# A minibinder against a hydrogenase subunit D domain

The target was a bacterial protein containing an F420-non-reducing hydrogenase iron-sulfur subunit D domain, and the binder was a 67-residue miniprotein. All structures and binding effects described here were computed, not measured.

Target sequence: MKFNTVPKLTLFHCLNSFEEPSSPIDGCEVKTVRMACSSMTKDVHLLRAFEAGADAVLVLVCPGKSCRHAEGSLRASKRVDYVKTILDSIGMDGRRLNIFNTTAKDKGAITKIIQNTLLDLQTLGPNPALNHLN

Starting binder: SEVEEEFEAFLRRIGPNSKDGRRMWKAYQMVLERSAEEDDEDEGEDAEEILRLVLIFYRRIFRAARN

Predicted complex (target, then binder):
């Protein structure tokens, strides 16, 4: 990996989509941001996570009725797609931002999502918008 | 607004018909169109912050690429 430190992930999640593991996840630093429901996913907050140092951002939304009808996850997905297009246009690559339907009970799914994100970052590299002292 | 003026001034500096200029113009229009569709005062403030972040990110990436 071409990182000076471990990759930094910011993980936006609904109340029931994620449960913090009892032990740290090897090979990355994870910051969590809790949302009351997926419809509260805001474009500007996703971009601010990258400004704050995230190399990748994950949005975990629970299936079902945690939001107004089933449409909350669709709206979150549309906002993620919008931000992906912005990331592409400025040279950051929209693959740094992804959304998944998860439940906190499926511990294996969360681990797999993070592992796949770390694989993507091997190709993408560290966040290019962070000011380099060199 | 001041952010919109700064964005447009930046576009003039890099050339609005350049590859980067067209990409930045597209991002600018997307943000403005999204803000108008939401019909929320808070969304207008979010749009200005999104534009500011886009300028910051692009300037940092563009500067690194030119070095």
């Amino acid at each position: 990996m071409k990182f000076n430190t471990v990759p930094k992930l910011t993980l936006f999640h609904c109340l029931n989509s994620f449960e913090e593991p009892s032990s740290p996840i090897d090979g990355c630093e994870v910051k969590t941001v809790r949302m009351a429901c997926s419809s509260m996913t805001k474009d500007v907050h996703l971009l601010r996570a990258f400004e704050a140092g995230a190399d990748a951002v994950l949005v975990l939304v629970c299936p079902g009725k945690s939001c107004r009808h089933a449409e909350g996850s669709l709206r979150a997905s549309k906002r993620v797609d919008y931000v992906k297009t912005i990331l592409d246009s400025i040279g950051m690559d929209g693959r740094r931002l992804n959304i998944f339907n998860t439940t906190a009970k499926d511990k294996g799914a969360i681990t797999k999502i993070i592992q796949n994100t770390l694989l993507d970052l091997q190709t993408l590299g560290p966040n290019p918008a962070l000011n380099h002292l060199n | 607004s001041e952010v919109e003026e700064e964005f447009e001034a930046f576009l003039r500096r890099i050339g609005p018909n350049s590859k980067d200029g067209r990409r930045m113009w597209k991002a600018y229009q997307m943000v403005l169109e999204r803000s108008a569709e939401e019909d929320d005062e808070d969304e207008g403030e979010d749009a200005e912050e999104i534009l500011r972040l886009v300028l910051i990110f692009y300037r940092r990436i563009f500067r690194a690429a030119r070095n």

The starting design lay against the target with its second and third helices. On helix 3, Ile50, Leu53, Phe57, Tyr58 and Ile61 covered a largely nonpolar strip that included the target's Val44, Leu47, Ile90 and Met92, while Asp46 and Glu49 paired with the target's Lys42 and Arg48. On helix 2, Met30 and Arg34 rested on the target's Tyr82.

## 1. Isoleucine 50 to glutamate

The binder's Ile50 packed against the target's Asp43, Val44 and Leu47. With glutamate there, the binder was predicted to hold the target about as firmly. Glu50 still reached Val44 and Leu47, and its hydrogen bond to the target's Tyr82 may have offset repulsion from Asp43. The edit was not kept.

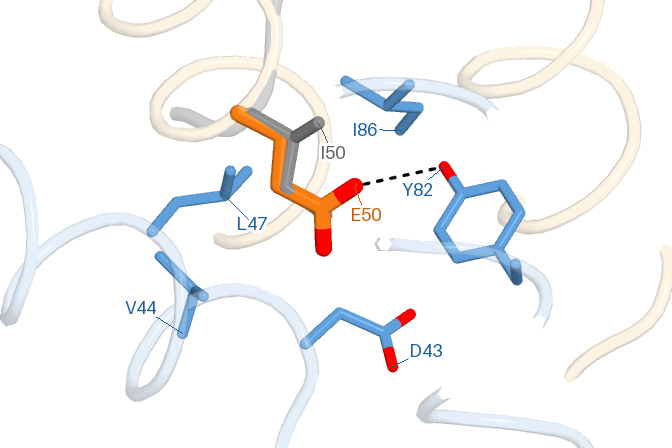
Isoleucine 50 to glutamate near the target's Asp43, Val44, Leu47 and Tyr82, with the old side chain gray, the new one orange and target residues blue. In every panel, a dashed line is a polar contact in that particular model; the text counts only contacts that most of the models share.

## 2. Alanine 27 to leucine

Ala27, on binder helix 2, only grazed the target's Ser89. Against the starting design, the leucine mutant won on predicted affinity and became the best design so far. Leu27 packed against the target's Ile86 and Ser89, and the binder's Arg23 also settled onto Ser89. The longer nonpolar side chain probably filled space that a methyl group had left open.

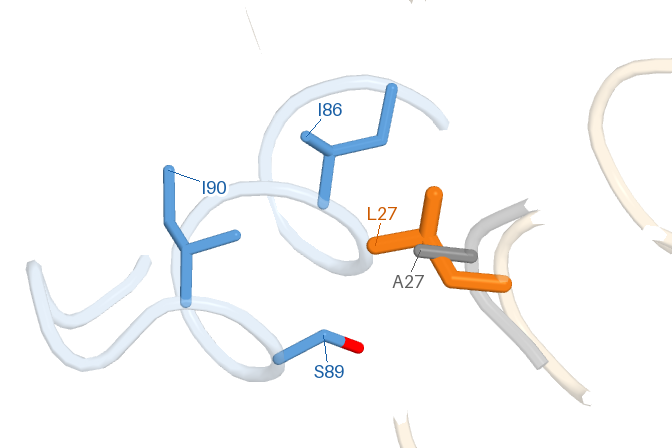
Alanine 27 to leucine beside the target's Ile86, Ser89 and Ile90.

## 3. Isoleucine 50 to asparagine

The binder's Ile50 now touched the target's Val44 and Leu47. In the model, the asparagine mutant bound about as strongly as the best design so far, which stayed in place. Asn50 kept both contacts, suggesting that this site did not require a hydrocarbon side chain.

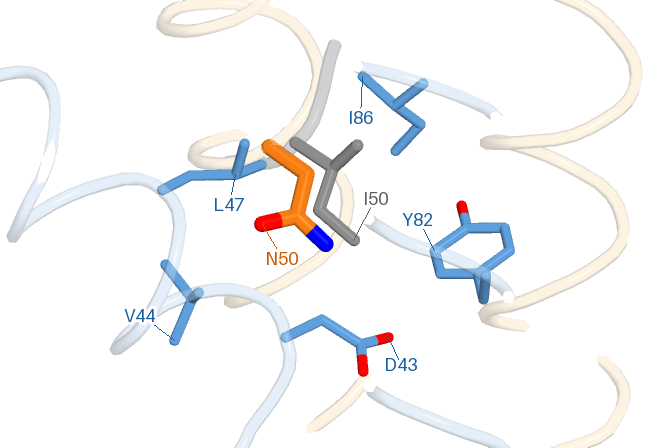
Isoleucine 50 to asparagine near the target's Val44 and Leu47.

## 4. Edits at positions 50 and 66

Isoleucine 50 to asparagine, beside the target's Val44 and Leu47, was paired with arginine 66 to proline, in a binder tail residue with no stable target contact. The mutant lost predicted affinity and was dropped. Since Asn50 alone had been neutral, the loss pointed to Pro66. The contacts did not explain it, as the proline also stayed clear of the target.

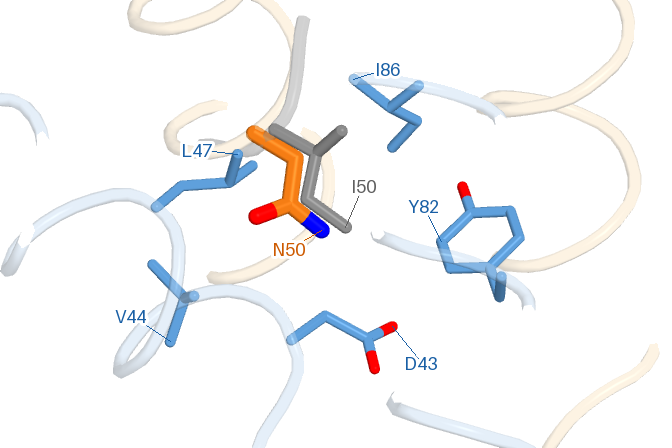
Isoleucine 50 to asparagine with the target's Asp43, Val44 and Leu47.

## 5. Edits at positions 54 and 57

The edits were valine 54 to isoleucine and phenylalanine 57 to leucine. The binder's Val54 had skimmed the target's Ile86 and Ile90, while Phe57 spread over Leu47, Phe50, Glu51, Ile90, Met92 and Ala129. Carrying both edits, the binder improved in predicted binding and became the best design so far.

Ile54 packed against Ile86, Leu57 retained Glu51, Ile90 and Met92, and the binder's Arg60 hydrogen-bonded to the backbone of Glu51. Shifting bulk along the helix may have seated it better, though neither edit was tested alone.

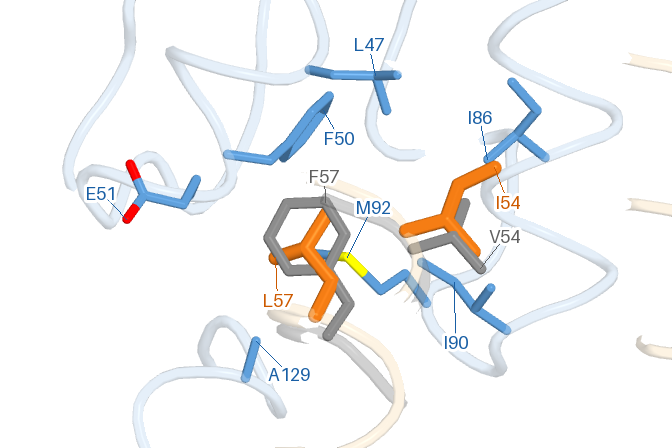
Valine 54 to isoleucine and phenylalanine 57 to leucine near the target's Glu51, Ile86, Ile90 and Met92.

## 6. Isoleucine 50 to asparagine

In the updated binder, Ile50 still lay on the target's Val44 and Leu47. With asparagine, the binder was expected to hold the target about as firmly, and isoleucine stayed. Asn50 preserved the packing and hydrogen-bonded to the backbone of Val44, perhaps just repaying the cost of shielding an amide from water.

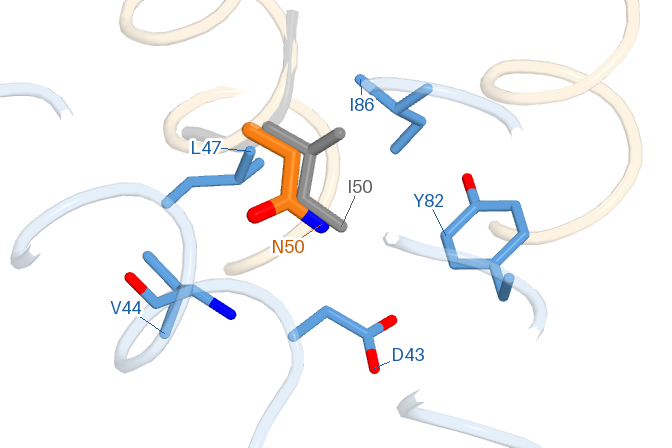
Isoleucine 50 to asparagine beside the target's Val44 and Leu47.

## 7. Edits at positions 27, 42, 50 and 56

This mutant combined leucine 27 to isoleucine, aspartate 42 to tryptophan, isoleucine 50 to proline and isoleucine 56 to glutamine. On the target, Leu27 had touched Ile86 and Ser89, Asp42 had paired with Lys42, Ile50 had covered Val44 and Leu47, and Ile56 had brushed Glu51. Against the best design so far, the mutant lost on computed affinity.

Trp42 reached the target's Asp43 and Arg79, but Pro50 hardly met its partners, and both binder aspartate bridges to Lys42, from positions 42 and 46, were gone. Proline may have distorted helix 3, although no edit was isolated.

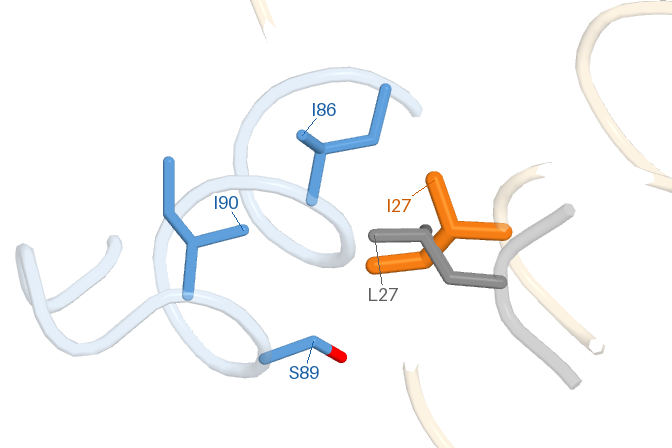
Leucine 27 to isoleucine beside the target's Ile86 and Ser89.

## 8. Methionine 30 to glutamate

The binder's Met30 rested on the target's Tyr82 and Thr85. The modelled glutamate mutant bound about as strongly as the best design so far and was not adopted. Glu30 made no lasting contact, so the methionine's packing had probably contributed little.

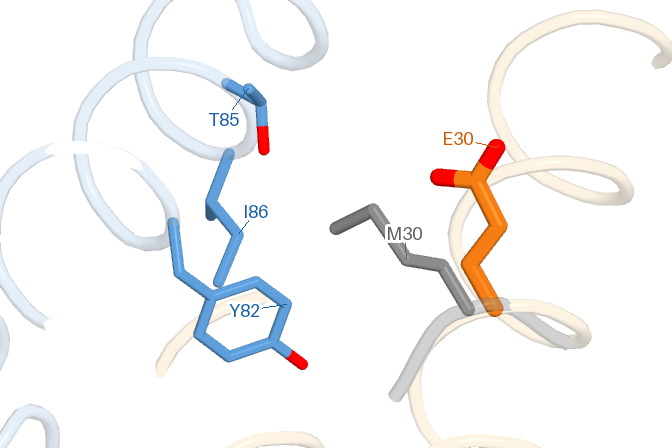
Methionine 30 to glutamate near the target's Tyr82 and Thr85.

## 9. Glutamate 41 to proline

Glu41, early in binder helix 3, only brushed the target's Arg75. The proline mutant kept its predicted affinity but was not carried forward. Pro41 lost that marginal contact, and was probably tolerated because a helix's first turn does not need the backbone amide hydrogen that proline lacks.

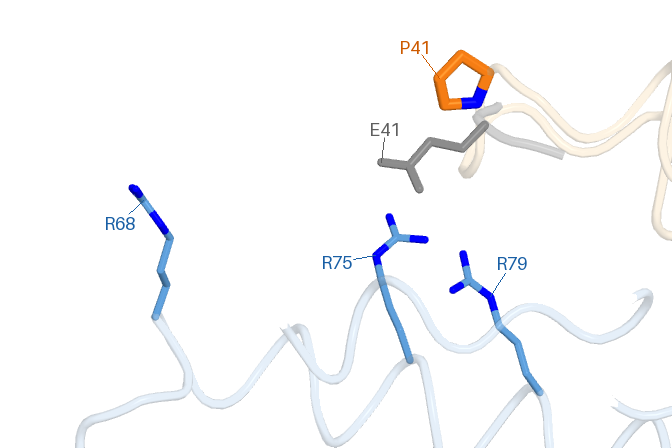
Glutamate 41 to proline near the target's Arg68, Arg75 and Arg79.

## 10. Edits at positions 27 and 57

Leucine 27 to phenylalanine came with leucine 57 to isoleucine. The first leucine had touched the target's Ile86 and Ser89, and the second its Glu51, Ile90 and Met92. Carrying these edits, the binder was severely impaired in predicted binding.

Phe27 lay on the target's Tyr82 and Ile86, and Ile57 kept the same partners, but the binder's Met24 and Ile61 both left Ile90. The rigid ring or the branch near the backbone may have disrupted packing around that residue.

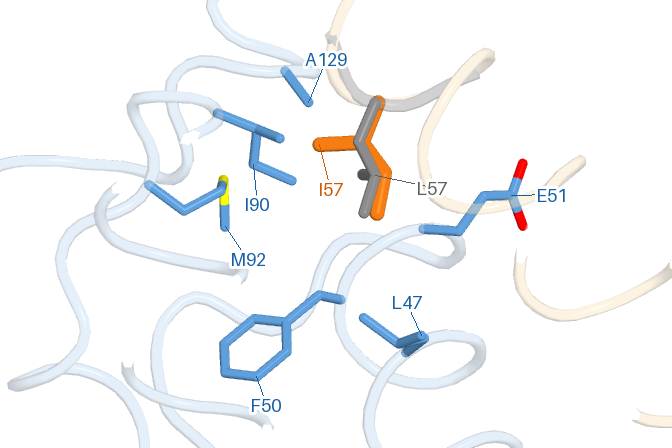
Leucine 57 to isoleucine near the target's Glu51, Ile90 and Met92.

## 11. Edits at positions 31, 46, 50 and 63

The edits were valine 31 to methionine, aspartate 46 to tyrosine, isoleucine 50 to valine and arginine 63 to threonine. On the target, Asp46 had bridged to Lys42, Ile50 had covered Val44 and Leu47, and Val31 and Arg63 had grazed Tyr82 and Asn131, respectively. With these edits, the binder was predicted to hold the target far less firmly.

Val50 still packed, Met31 remained marginal and Thr63 lost contact. Tyr46 leaned on Lys42 and Val44 but could not form a salt bridge, a plausible but unproven cause.

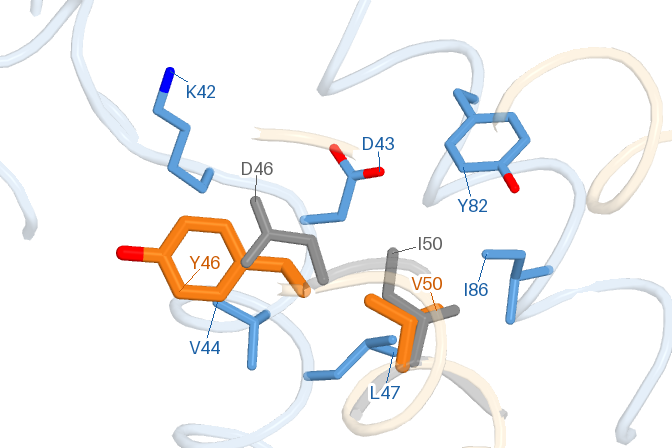
Aspartate 46 to tyrosine and isoleucine 50 to valine near the target's Lys42, Asp43, Val44 and Leu47.

## 12. Arginine 34 to tyrosine

The binder's Arg34 paired with the target's Asp43 and packed on Tyr82, close to the like-charged Arg79. Against the best design so far, the tyrosine mutant roughly tied on predicted affinity and was set aside. Tyr34 kept only the Tyr82 contact, so the lost attraction and lost repulsion may have cancelled.

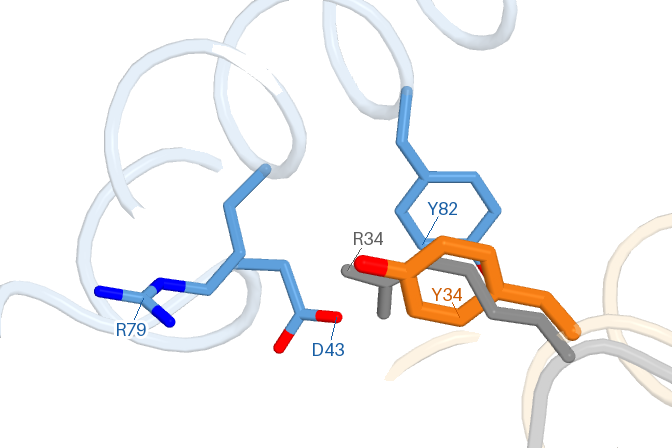
Arginine 34 to tyrosine among the target's Asp43, Arg79 and Tyr82.

## 13. Edits at positions 30, 38, 58 and 61

This mutant carried methionine 30 to lysine, glutamate 38 to isoleucine, tyrosine 58 to glycine and isoleucine 61 to methionine. On the target, Met30 had touched Tyr82 and Thr85, Tyr58 had touched Ile90, and Ile61 had covered Ile90, Met92, Pro128 and Ala129. Glu38 had no steady partner. The mutant seemed, by prediction, to bind about as strongly as the best design so far, and was not kept.

Lys30 and Gly58 gave up their packing, while Met61 traded Ile90 for Gly91 and the binder's Arg60 bonded to the backbone of the target's Ala129. Either the lost contacts were minor or the new ones compensated.

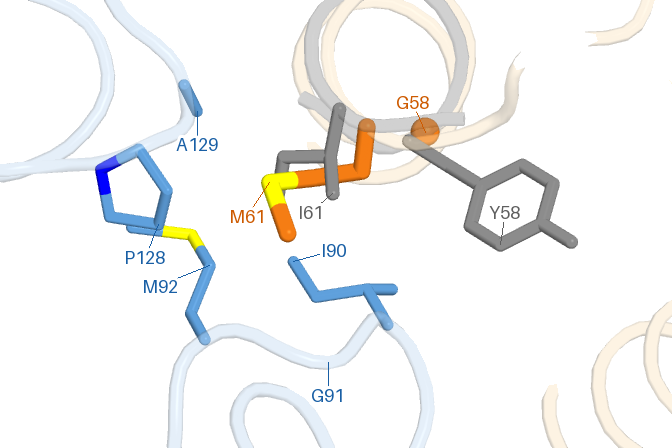
Tyrosine 58 to glycine and isoleucine 61 to methionine near the target's Ile90, Gly91, Met92, Pro128 and Ala129.

## 14. Edits at positions 7, 29, 62 and 65

The edits were phenylalanine 7 to tyrosine, glutamine 29 to arginine, phenylalanine 62 to histidine and alanine 65 to proline. None of the original residues had steady contact with the target. The mutant gained predicted affinity and became the best design so far.

Only His62 reached the target, hydrogen-bonding to the backbone of Ile90 as a phenyl ring could not. That bond was the most visible explanation, but the other edits may have helped through the binder's fold.

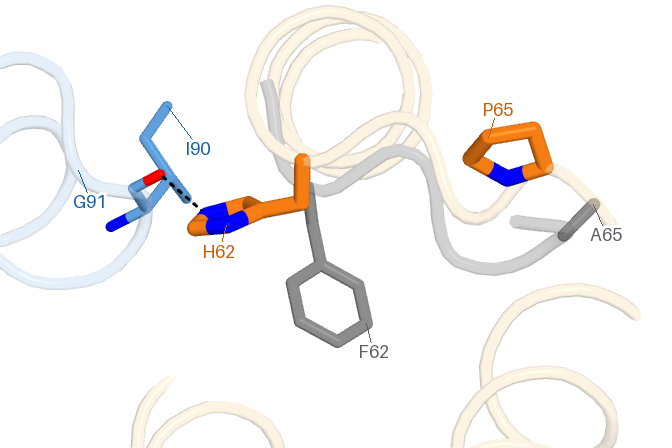
Phenylalanine 62 to histidine and alanine 65 to proline near the target's Ile90 and Gly91.

## 15. Edits at positions 23, 34, 46 and 50

Arginine 23 to histidine and arginine 34 to isoleucine joined aspartate 46 to tyrosine and isoleucine 50 to asparagine. On the target, Arg23 had touched Ser89, Arg34 and Asp46 had bridged to Asp43 and Lys42, and Ile50 had covered Val44 and Leu47. Carrying these edits, the binder was greatly impaired in computed binding.

Both salt bridges vanished and His23 drew back from Ser89, although Asn50 hydrogen-bonded to Asp43. Positions 34 and 50 had tolerated single edits, so suspicion again fell on Tyr46, which was never tested alone.

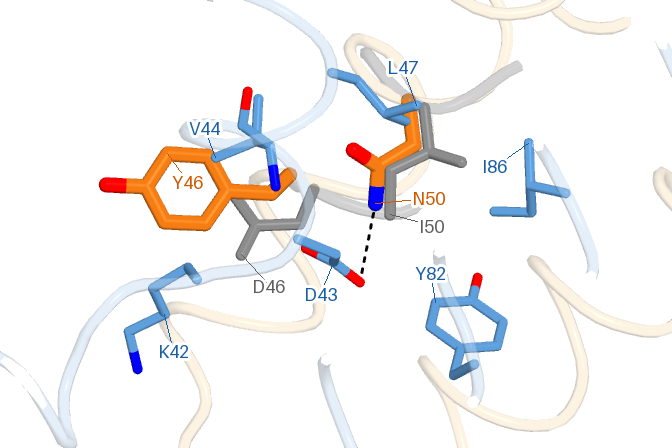
Aspartate 46 to tyrosine and isoleucine 50 to asparagine near the target's Lys42, Asp43, Val44 and Leu47.

## 16. Edits at positions 31, 34, 42 and 57

The edits were valine 31 to leucine, arginine 34 to lysine, aspartate 42 to threonine and leucine 57 to phenylalanine. On the target, Val31 and Asp42 had grazed Tyr82 and Lys42, respectively, Arg34 had paired with Asp43, and Leu57 had touched Glu51, Ile90 and Met92. With these edits, the binder was expected to hold the target less firmly.

Leu31 packed on Tyr82, but Lys34 made no salt bridge. Phe57 added the target's Phe50 and Ala129, while the binder's Arg60 moved its backbone hydrogen bond from Glu51 to Ala129. The result fitted a preference for leucine at 57 without proving it.

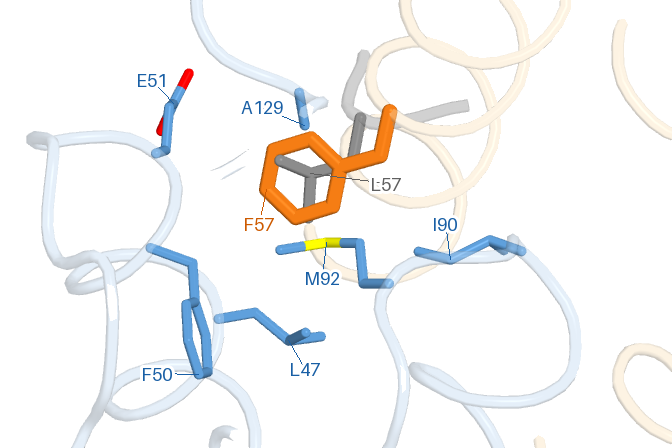
Leucine 57 to phenylalanine near the target's Phe50, Glu51, Ile90, Met92 and Ala129.

## 17. Edits at positions 27, 49, 56 and 63

This mutant combined leucine 27 to alanine, glutamate 49 to arginine, isoleucine 56 to valine and arginine 63 to leucine. On the target, Leu27 had packed against Ile86 and Ser89, Glu49 had paired with Arg48, Ile56 had brushed Glu51, and Arg63 had touched His132. Against the best design so far, the mutant lost on predicted affinity.

Ala27 no longer reached Ile86, Arg49 placed a positive charge beside Arg48, and Leu63 left His132. Undoing the earlier gain at position 27 probably contributed, as may the charge reversal.

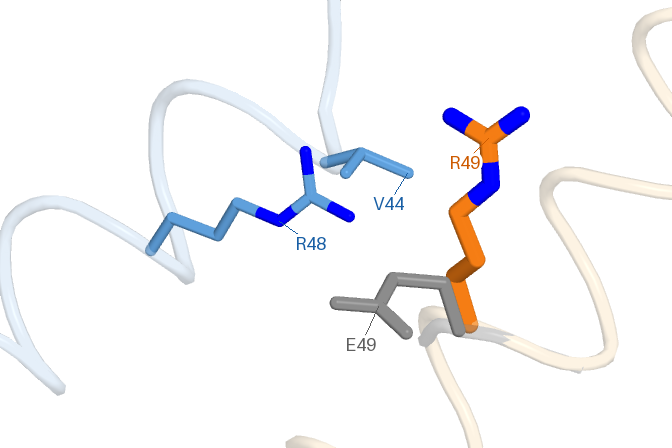
Glutamate 49 to arginine beside the target's Val44 and Arg48.

## What this target wants from a binder

Mutant 14 was the best design overall, with a confidently modelled interface and far stronger predicted binding than the start. It carried Leu27, Ile54 and Leu57, together with Tyr7, Arg29, His62 and Pro65.

Final binder: SEVEEEYEAFLRRIGPNSKDGRRMWKLYRMVLERSAEEDDEDEGEDAEEILRLILILYRRIHRAPRN

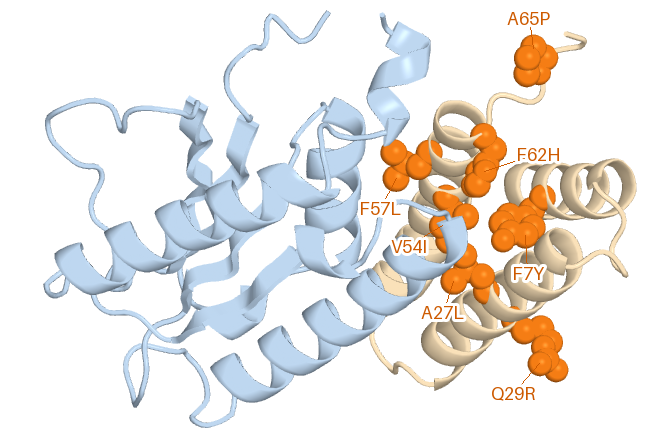
The final complex, with the target pale blue, the binder pale orange and side chains that differ from the start as orange spheres.

The predictions favored well-fitted aliphatic side chains over the target's Leu47, Ile86, Ile90 and Met92. Leucine at binder position 27 had the most direct support, followed by the pairing of Ile54 with Leu57, while Leu53 and Ile61 completed the nonpolar face. Around it, the favored design kept acids at 46 and 49 opposite the target's Lys42 and Arg48, and used Arg60 and His62 to bond to the target's backbone. Binder positions 30, 34, 41 and 50 tolerated the single edits tried.

The predictions disfavored proline at binder position 66. With less certainty, because these edits came in groups, they also argued against aromatic residues at 27, 46 and 57, isoleucine at 57, proline at 50 and a positive charge at 49.